Q: What surface of the target does the binder cover?

A: The target is alanyl-tRNA synthetase from Granulicella aggregans, possibly a single domain of it. The binder, an antibody Fv, covers a face of strands and adjoining loops where acidic side chains lie beside nonpolar ones. All structures and outcomes here come from computation, not experiment.

Q: The target sequence is: MTDTRLTFTSQVTDIRLESRSGLAARWQIALEHTLFTSASSTGTLLAIAPSGARLEVPVLGVVEEDGTVWHIVDKPLTDGTEVTGTLAEFLA

The starting binder is: VH: EVKLEESGGGLVQPGGSMKLSCVASRFDLEFYSINWVRQSPEKGLEWVAQIKVKLENSATHYAESVKGRFTISRDDSKSSVYLQMNNLRAEDTGIYYCTGITFRNWGQGTLVTVSA VL: DIVMTQAAPSVPVTPGESVSISCRSSKSLLNSNGYNELYWFLQRPGQSPQLLIYRATYRKSGVPDRFSGSGSGTAFTLRISRVEAEDVGVYYCMQGLEPPYTFGAGTKLELK

This is the structural model for those sequences.
Amino acid sequence: MTDTRLTFTSQVTDIRLESRSGLAARWQIALEHTLFTSASSTGTLLAIAPSGARLEVPVLGVVEEDGTVWHIVDKPLTDGTEVTGTLAEFLA
Amino acid sequence: EVKLEESGGGLVQPGGSMKLSCVASRFDLEFYSINWVRQSPEKGLEWVAQIKVKLENSATHYAESVKGRFTISRDDSKSSVYLQMNNLRAEDTGIYYCTGITFRNWGQGTLVTVSA
Amino acid sequence: DIVMTQAAPSVPVTPGESVSISCRSSKSLLNSNGYNELYWFLQRPGQSPQLLIYRATYRKSGVPDRFSGSGSGTAFTLRISRVEAEDVGVYYCMQGLEPPYTFGAGTKLELK
């Protein structure tokens, strides 16, 4: 089986507006579980709407806070949204 | 930590009206869909109504037993979801909870008693 | 409406034992994405329901691994290994496949 970038499925459990200065609005997304870490902090979240519509949202970085990994994104995702996360390839 | 808090319950006569509130704190309610679920000794846990997030046009859904009598609404600027209950009946008695669409976050509940 | 049945109203257990709680649905809970929309909750005395297991087999974050869910379609089981005093309460199953979302009548776990 060919190995590609690491992927996982999860659900959005929280969203918050990132504090920022001089930047466009950014959000931070919590997931029920995640493979993103500070060492592997970029990639994508593929969100699938109930209609089947797909939205690919870049993960620009992560922040760990009180045991929660917050994924930095440029688009909000609502609570309960199904996502497929894909880590950026670098060692493949 | 996400927090939901219900209020507005109390004693009401059959045929009366009551409005429940569900106040959200420590999260942006506009990105959440919310359910009302009630609990009584006779019927146990019973889903009552749902309001979707604004991105899904704040669509509403109701249990058949409350359709036409109850109205769920939201005001995201006040971090609140409401349940307007009209023409109340004895079988509407119970503890009313608000909870998210994934049922991970629940309020403490507010008691509604419909009795003569 | 999908009827959720928990046949046992209560289960007495000795601390340290394992127990299984059953739930059946009148219709398959498998959604179009391959997930069973079956949820398990614990309600401790005086508290709100709390989610333990979502989509039949997935443990909510922070729930001890002695709780596990299994089953598919119309028959589901919650297993609690090495029951502790804090596990006392009423366990409910719920289907989240389609409105109206419906709950089982609950199974009360009691320590001897």

How are their residues told apart?

A: H: and L: mark the binder's heavy and light chains, and target residues have no prefix. Numbering runs sequentially along each chain. Each design is compared with the parent sequence, the best one so far.

Q: What happens with H:Y32H in CDR-H1 and L:K60P in CDR-L2?

A: The prediction is essentially unchanged, so the parent sequence stays. H:Tyr32 hydrogen-bonds to Asp14 and the Thr13 backbone and rests against Asp79. Histidine, another ring that can donate a hydrogen bond, keeps both aspartate contacts but drops the backbone bond. L:Lys60 only grazes Glu32, so proline has little contact to lose.

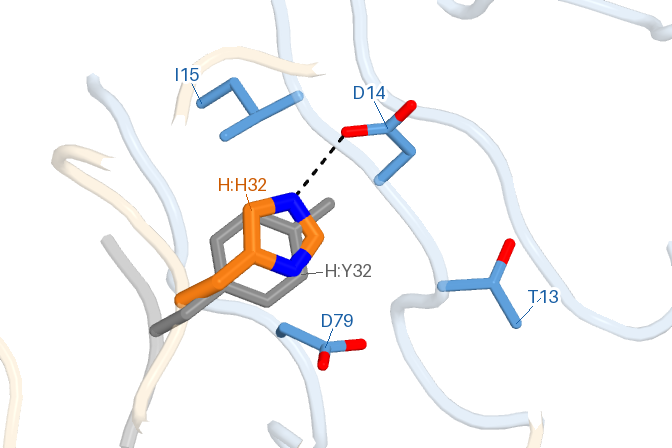
H:Y32H near Thr13, Asp14 and Asp79, with the old side chain gray, the new one orange and target residues blue. Throughout, dashed lines are the polar contacts of just the one model drawn; the text follows the consensus of the predictions, so the two can differ.

Q: And H:Y32D?

A: That brings a large predicted loss and is discarded. The model cannot place this binder reliably, so its contacts are unknown. A short carboxylate would plausibly be repelled by Asp14 and Asp79, while lacking the ring that tyrosine and histidine share.

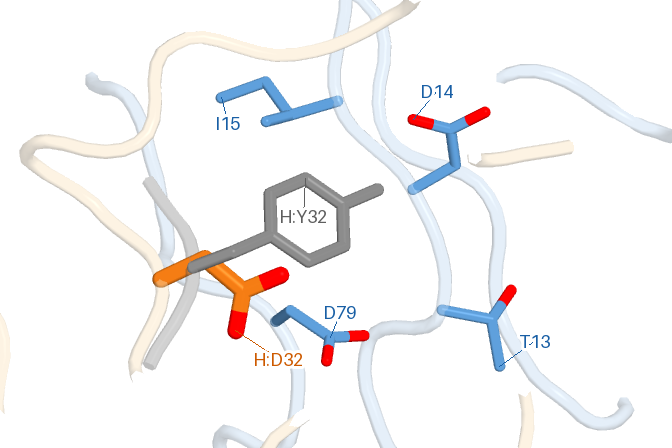
H:Y32D laid onto the parent sequence's pose, beside Thr13, Asp14 and Asp79.

Q: What about H:D28M, also in CDR-H1?

A: It gives a predicted gain and becomes the parent sequence. Aspartate hardly reaches Ile15, Arg16 and Leu17, whereas methionine settles against Arg16, Leu17 and Trp27. Its long, flexible, nonpolar side chain probably suits the leucine and tryptophan better than a charged group that prefers water.

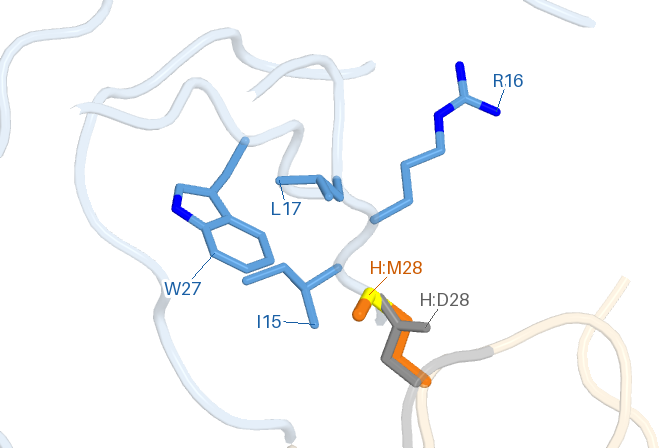
H:D28M beside Ile15, Arg16, Leu17 and Trp27.

Q: How does L:Y35F in CDR-L1 fare?

A: It comes out about level and is not kept. Removing the hydroxyl removes a hydrogen bond to Glu82, leaving phenylalanine without a lasting target contact. That bond apparently contributes little in this setting.

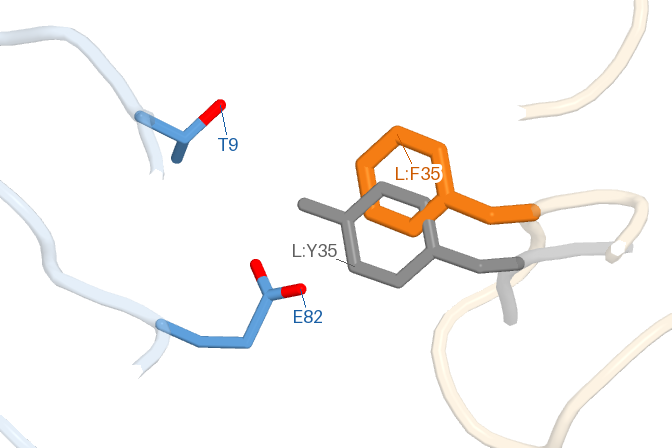
L:Y35F with Thr9 and Glu82.

Q: What if H:F31Y in CDR-H1 is paired with H:R104N in CDR-H3?

A: The result is a predicted loss, and the parent sequence stands. Tyrosine keeps phenylalanine's contacts with Ile15, Pro76 and Thr78 and its backbone bond to Asp79, but leaves Trp27. H:Arg104 bonds to Gln11 and forms a salt bridge with Glu32, while asparagine bonds only to the Thr13 backbone. The binder shifts, bringing CDR-H3 onto Asp79 but taking H:Met28 off Arg16 and Trp27. Neither replacement can be blamed alone.

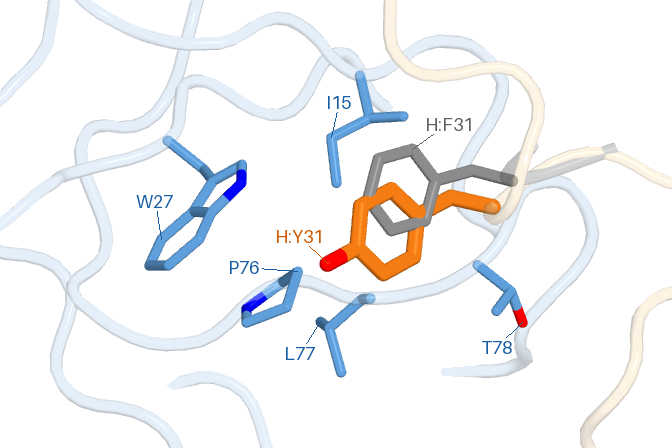
H:F31Y among Ile15, Trp27, Pro76 and Thr78.

Q: What comes of H:Y32G with L:R55H in CDR-L2?

A: A large loss is predicted, and both are dropped. No dependable binding arrangement emerges. Glycine removes the side chain that meets Thr13, Asp14 and Asp79, and histidine, shorter than arginine and mostly neutral, is unlikely to preserve the salt bridge to Glu82. Either or both could be responsible.

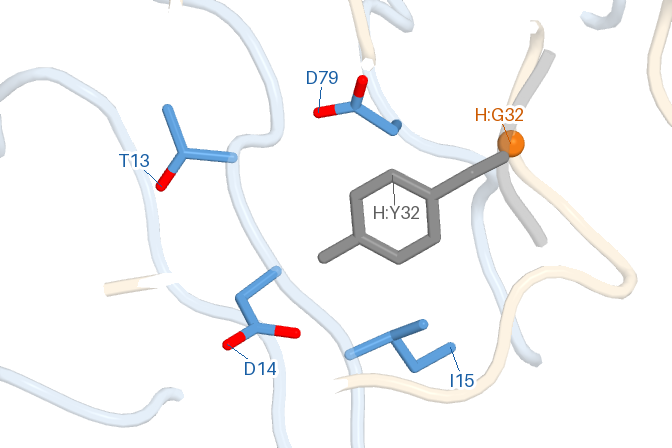
H:Y32G superimposed on the parent sequence's pose, near Thr13, Asp14 and Asp79.

Q: And H:F31Y with the framework replacement L:Y54T?

A: This pair yields a predicted gain, and both enter the parent sequence. L:Tyr54 simply lies against Glu32, whereas the smaller threonine also hydrogen-bonds to it. H:Tyr31 again keeps Ile15, Pro76, Thr78 and Asp79 while leaving Trp27.

The binder repositions: H:Met28 gains Ile15, H:Ile101 meets Asp79, and H:Tyr32 switches from the backbone of Thr13 to that of Ile15. H:Arg104 loses its bonds to Gln11 and Glu32. The benefit may lie in this overall fit, so the credit belongs to the pair.

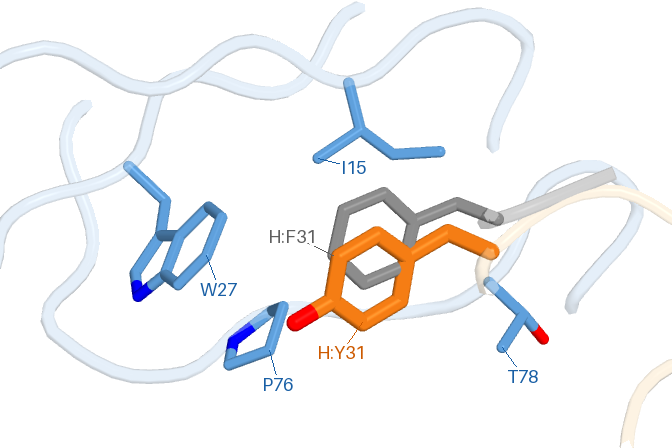
H:F31Y against Ile15, Trp27, Pro76 and Thr78.

Q: What does H:Y32H do alongside L:N33R in CDR-L1?

A: Together they produce a predicted gain and are carried forward. L:Asn33 scarcely contacts Glu82, but the longer, positive arginine lies against it and forms a salt bridge. H:His32 retains Asp14 and Asp79 while giving up Ile15, as does H:Met28 with its own Ile15 contact. Framework H:Lys3 gains a salt bridge to Asp14. Better charge pairing is a reasonable explanation, though the arginine is not examined alone.

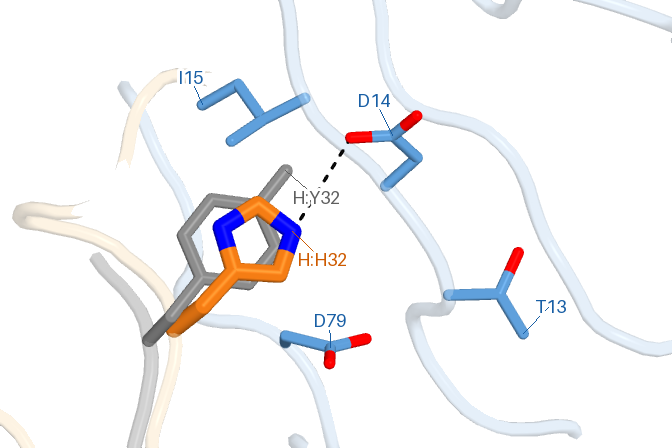
H:Y32H with Thr13, Asp14, Ile15 and Asp79.

Q: What is the effect of L:S61N in CDR-L2?

A: No real change is predicted, and serine stays. Both small polar side chains hydrogen-bond to Thr68, and asparagine's extra packing there brings no evident benefit.

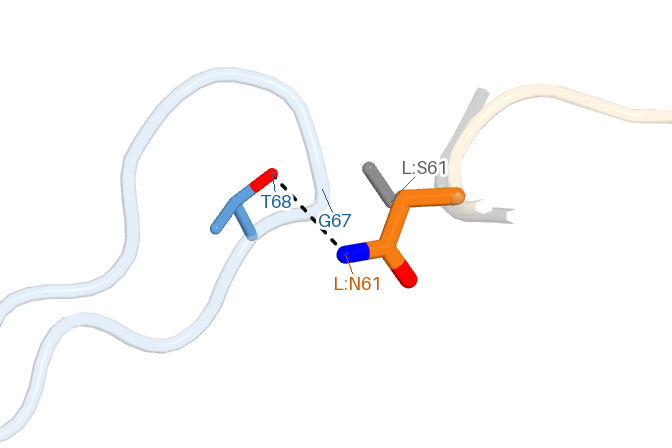
L:S61N next to Gly67 and Thr68.

Q: How about H:L55T in CDR-H2 with L:E37Y in CDR-L1?

A: The design roughly ties with the parent sequence and is set aside. H:Leu55 has no stable target contact, and threonine only brushes Thr78. L:Tyr37 replaces a negative charge near Glu82 with a hydrogen bond to it. L:Asn31 also bonds to Glu82, and L:Arg55 gains a salt bridge to Glu32. These contacts look favorable and do not explain the flat result.

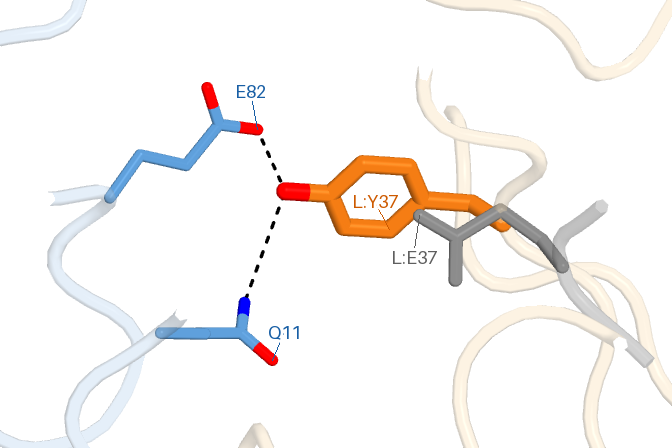
L:E37Y near Gln11 and Glu82.

Q: What follows from L:T54K?

A: A large predicted loss follows, so threonine remains. Lysine trades threonine's hydrogen bond to Glu32 for a salt bridge and also bonds to Gln11. Some contacts appear elsewhere, including a salt bridge from H:Arg104 to Glu32, but H:Met28 loses Trp27, H:Ile101 leaves Asp79, and H:Thr102 loses its bond to Asp79. Accommodating the long side chain may disturb heavy-chain contacts worth more than the added charge pairs.

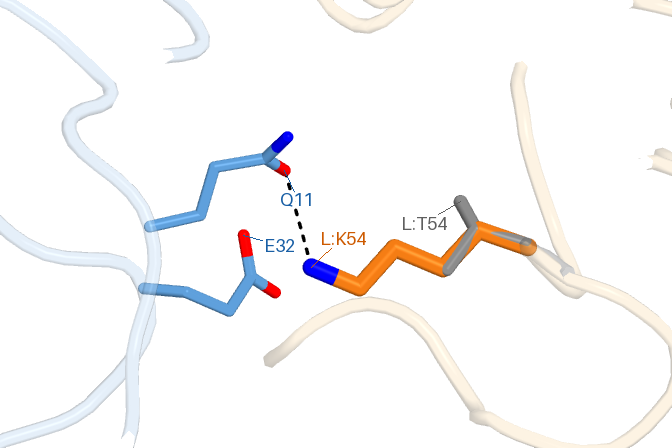
L:T54K with Gln11 and Glu32, the old binder laid onto the new pose.

Q: And H:Y31Q?

A: It shows a predicted loss and is not adopted. Glutamine preserves the backbone bond to Asp79 and the contacts with Ile15 and Thr78, but misses Pro76. Aromatic rings stack well on proline, and both phenylalanine and tyrosine reach it, which suggests that the ring matters here.

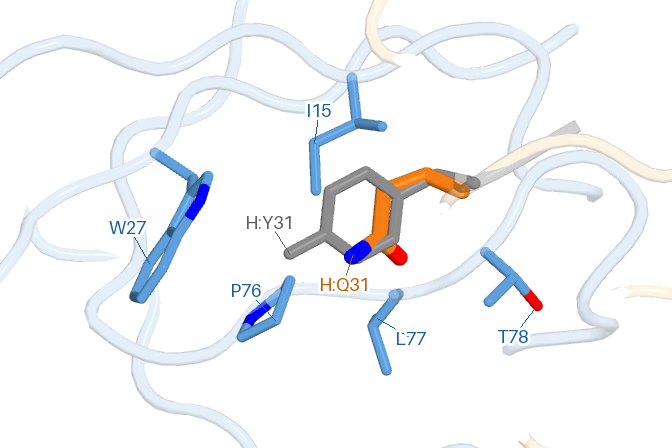
H:Y31Q beside Ile15, Trp27, Pro76 and Thr78.

Q: What about H:K54A in CDR-H2 together with L:S61N?

A: The prediction holds steady, and neither is retained. Neither H:Lys54 nor its alanine replacement engages the target consistently. L:Asn61 keeps the bond to Thr68 and adds contact with Gly67, again to no clear advantage.

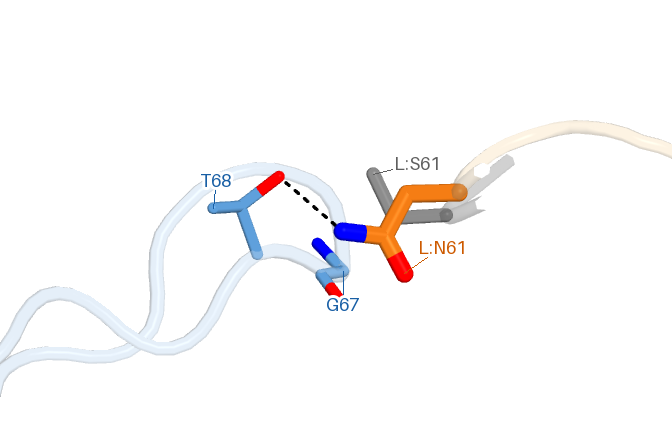
L:S61N alongside Gly67 and Thr68.

Q: How do L:R55H and L:Y58N, both in CDR-L2, fare?

A: They cause a large predicted loss and are rejected. Histidine hydrogen-bonds to Glu32 but forfeits arginine's salt bridge to Glu82. L:Tyr58 lies across Glu32 and His33, which the smaller asparagine hardly reaches. Contacts from H:Met28 to Trp27 and from L:Tyr35 to the Thr9 backbone also go, as does the bond from H:Thr102 to Asp79. Lost charge and lost ring surface may both contribute.

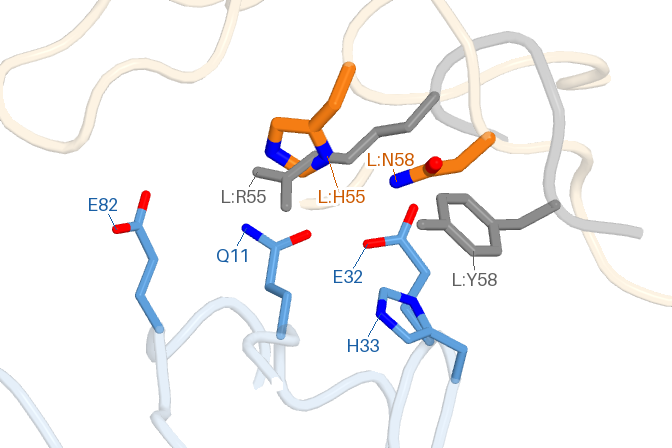
L:R55H and L:Y58N with Gln11, Glu32, His33 and Glu82.

Q: What does H:R104N do by itself?

A: It is about neutral in the prediction, so arginine stays. In this parent sequence H:Arg104 only leans on Thr13, and asparagine does likewise, although L:Tyr35 loses a bond to His33. Arginine no longer has its earlier Glu32 salt bridge, which may be why its charge is dispensable.

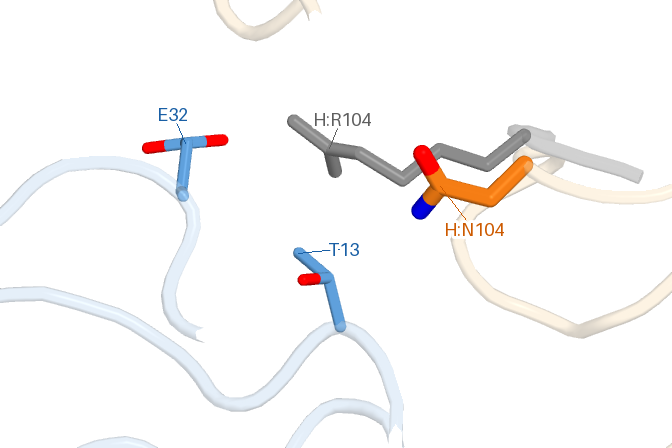
H:R104N near Thr13 and Glu32.

Q: And H:E56V in CDR-H2 with H:R104T?

A: The outcome is a large predicted loss, leaving the parent sequence in place. Valine rests on Pro50, which glutamate only skims, while threonine largely loses arginine's contact with Thr13. H:Thr102 picks up Thr13, but L:Arg33 loses its Glu82 salt bridge and L:Tyr35 its His33 bond. That bond also disappears with the neutral H:R104N, so the salt bridge is the likelier cost, though neither replacement is isolated.

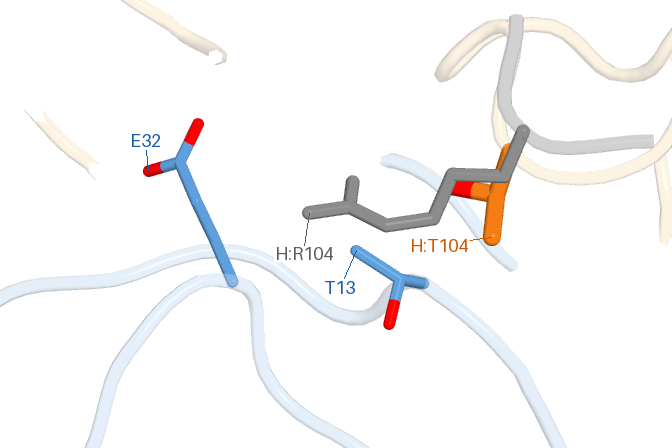
H:R104T beside Thr13 and Glu32.

Q: Which design is best overall?

A: The one carrying H:D28M, H:F31Y, H:Y32H, L:N33R and L:Y54T. It shows a large predicted gain over the start, with moderate confidence in the modelled interface. Its sequence is: VH: EVKLEESGGGLVQPGGSMKLSCVASRFMLEYHSINWVRQSPEKGLEWVAQIKVKLENSATHYAESVKGRFTISRDDSKSSVYLQMNNLRAEDTGIYYCTGITFRNWGQGTLVTVSA VL: DIVMTQAAPSVPVTPGESVSISCRSSKSLLNSRGYNELYWFLQRPGQSPQLLITRATYRKSGVPDRFSGSGSGTAFTLRISRVEAEDVGVYYCMQGLEPPYTFGAGTKLELK

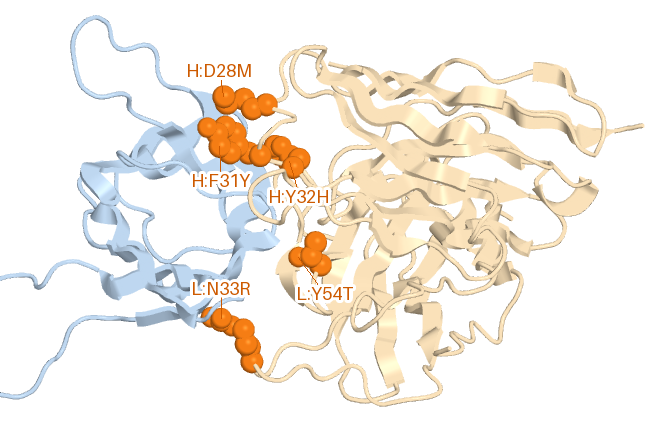
The whole final complex, with the target pale blue, the binder pale orange and side chains that differ from the start as orange spheres.

Q: What does this target want from a binder?

A: In the heavy chain, the predictions favor a long nonpolar side chain at H:28 against Arg16, Leu17 and Trp27, an aromatic ring at H:31 over Ile15, Pro76 and Thr78, and a hydrogen-bonding ring at H:32 between Asp14 and Asp79. H:Ile101 and H:Thr102 add to the hold on Asp79, and either arginine or asparagine at H:104 covers Thr13 in the final arrangement.

In the light chain, they favor arginines at L:33 and L:55 facing Glu82, threonine at L:54 bonding to Glu32, and tyrosine at L:58 across Glu32 and His33, though this evidence comes mostly from paired replacements. Serine and asparagine both serve at L:61.

They disfavor aspartate, and possibly glycine, at H:32, glutamine in place of the ring at H:31, and lysine at L:54. Even on this acidic surface, an added salt bridge appears to help predicted binding only when the packing elsewhere largely survives.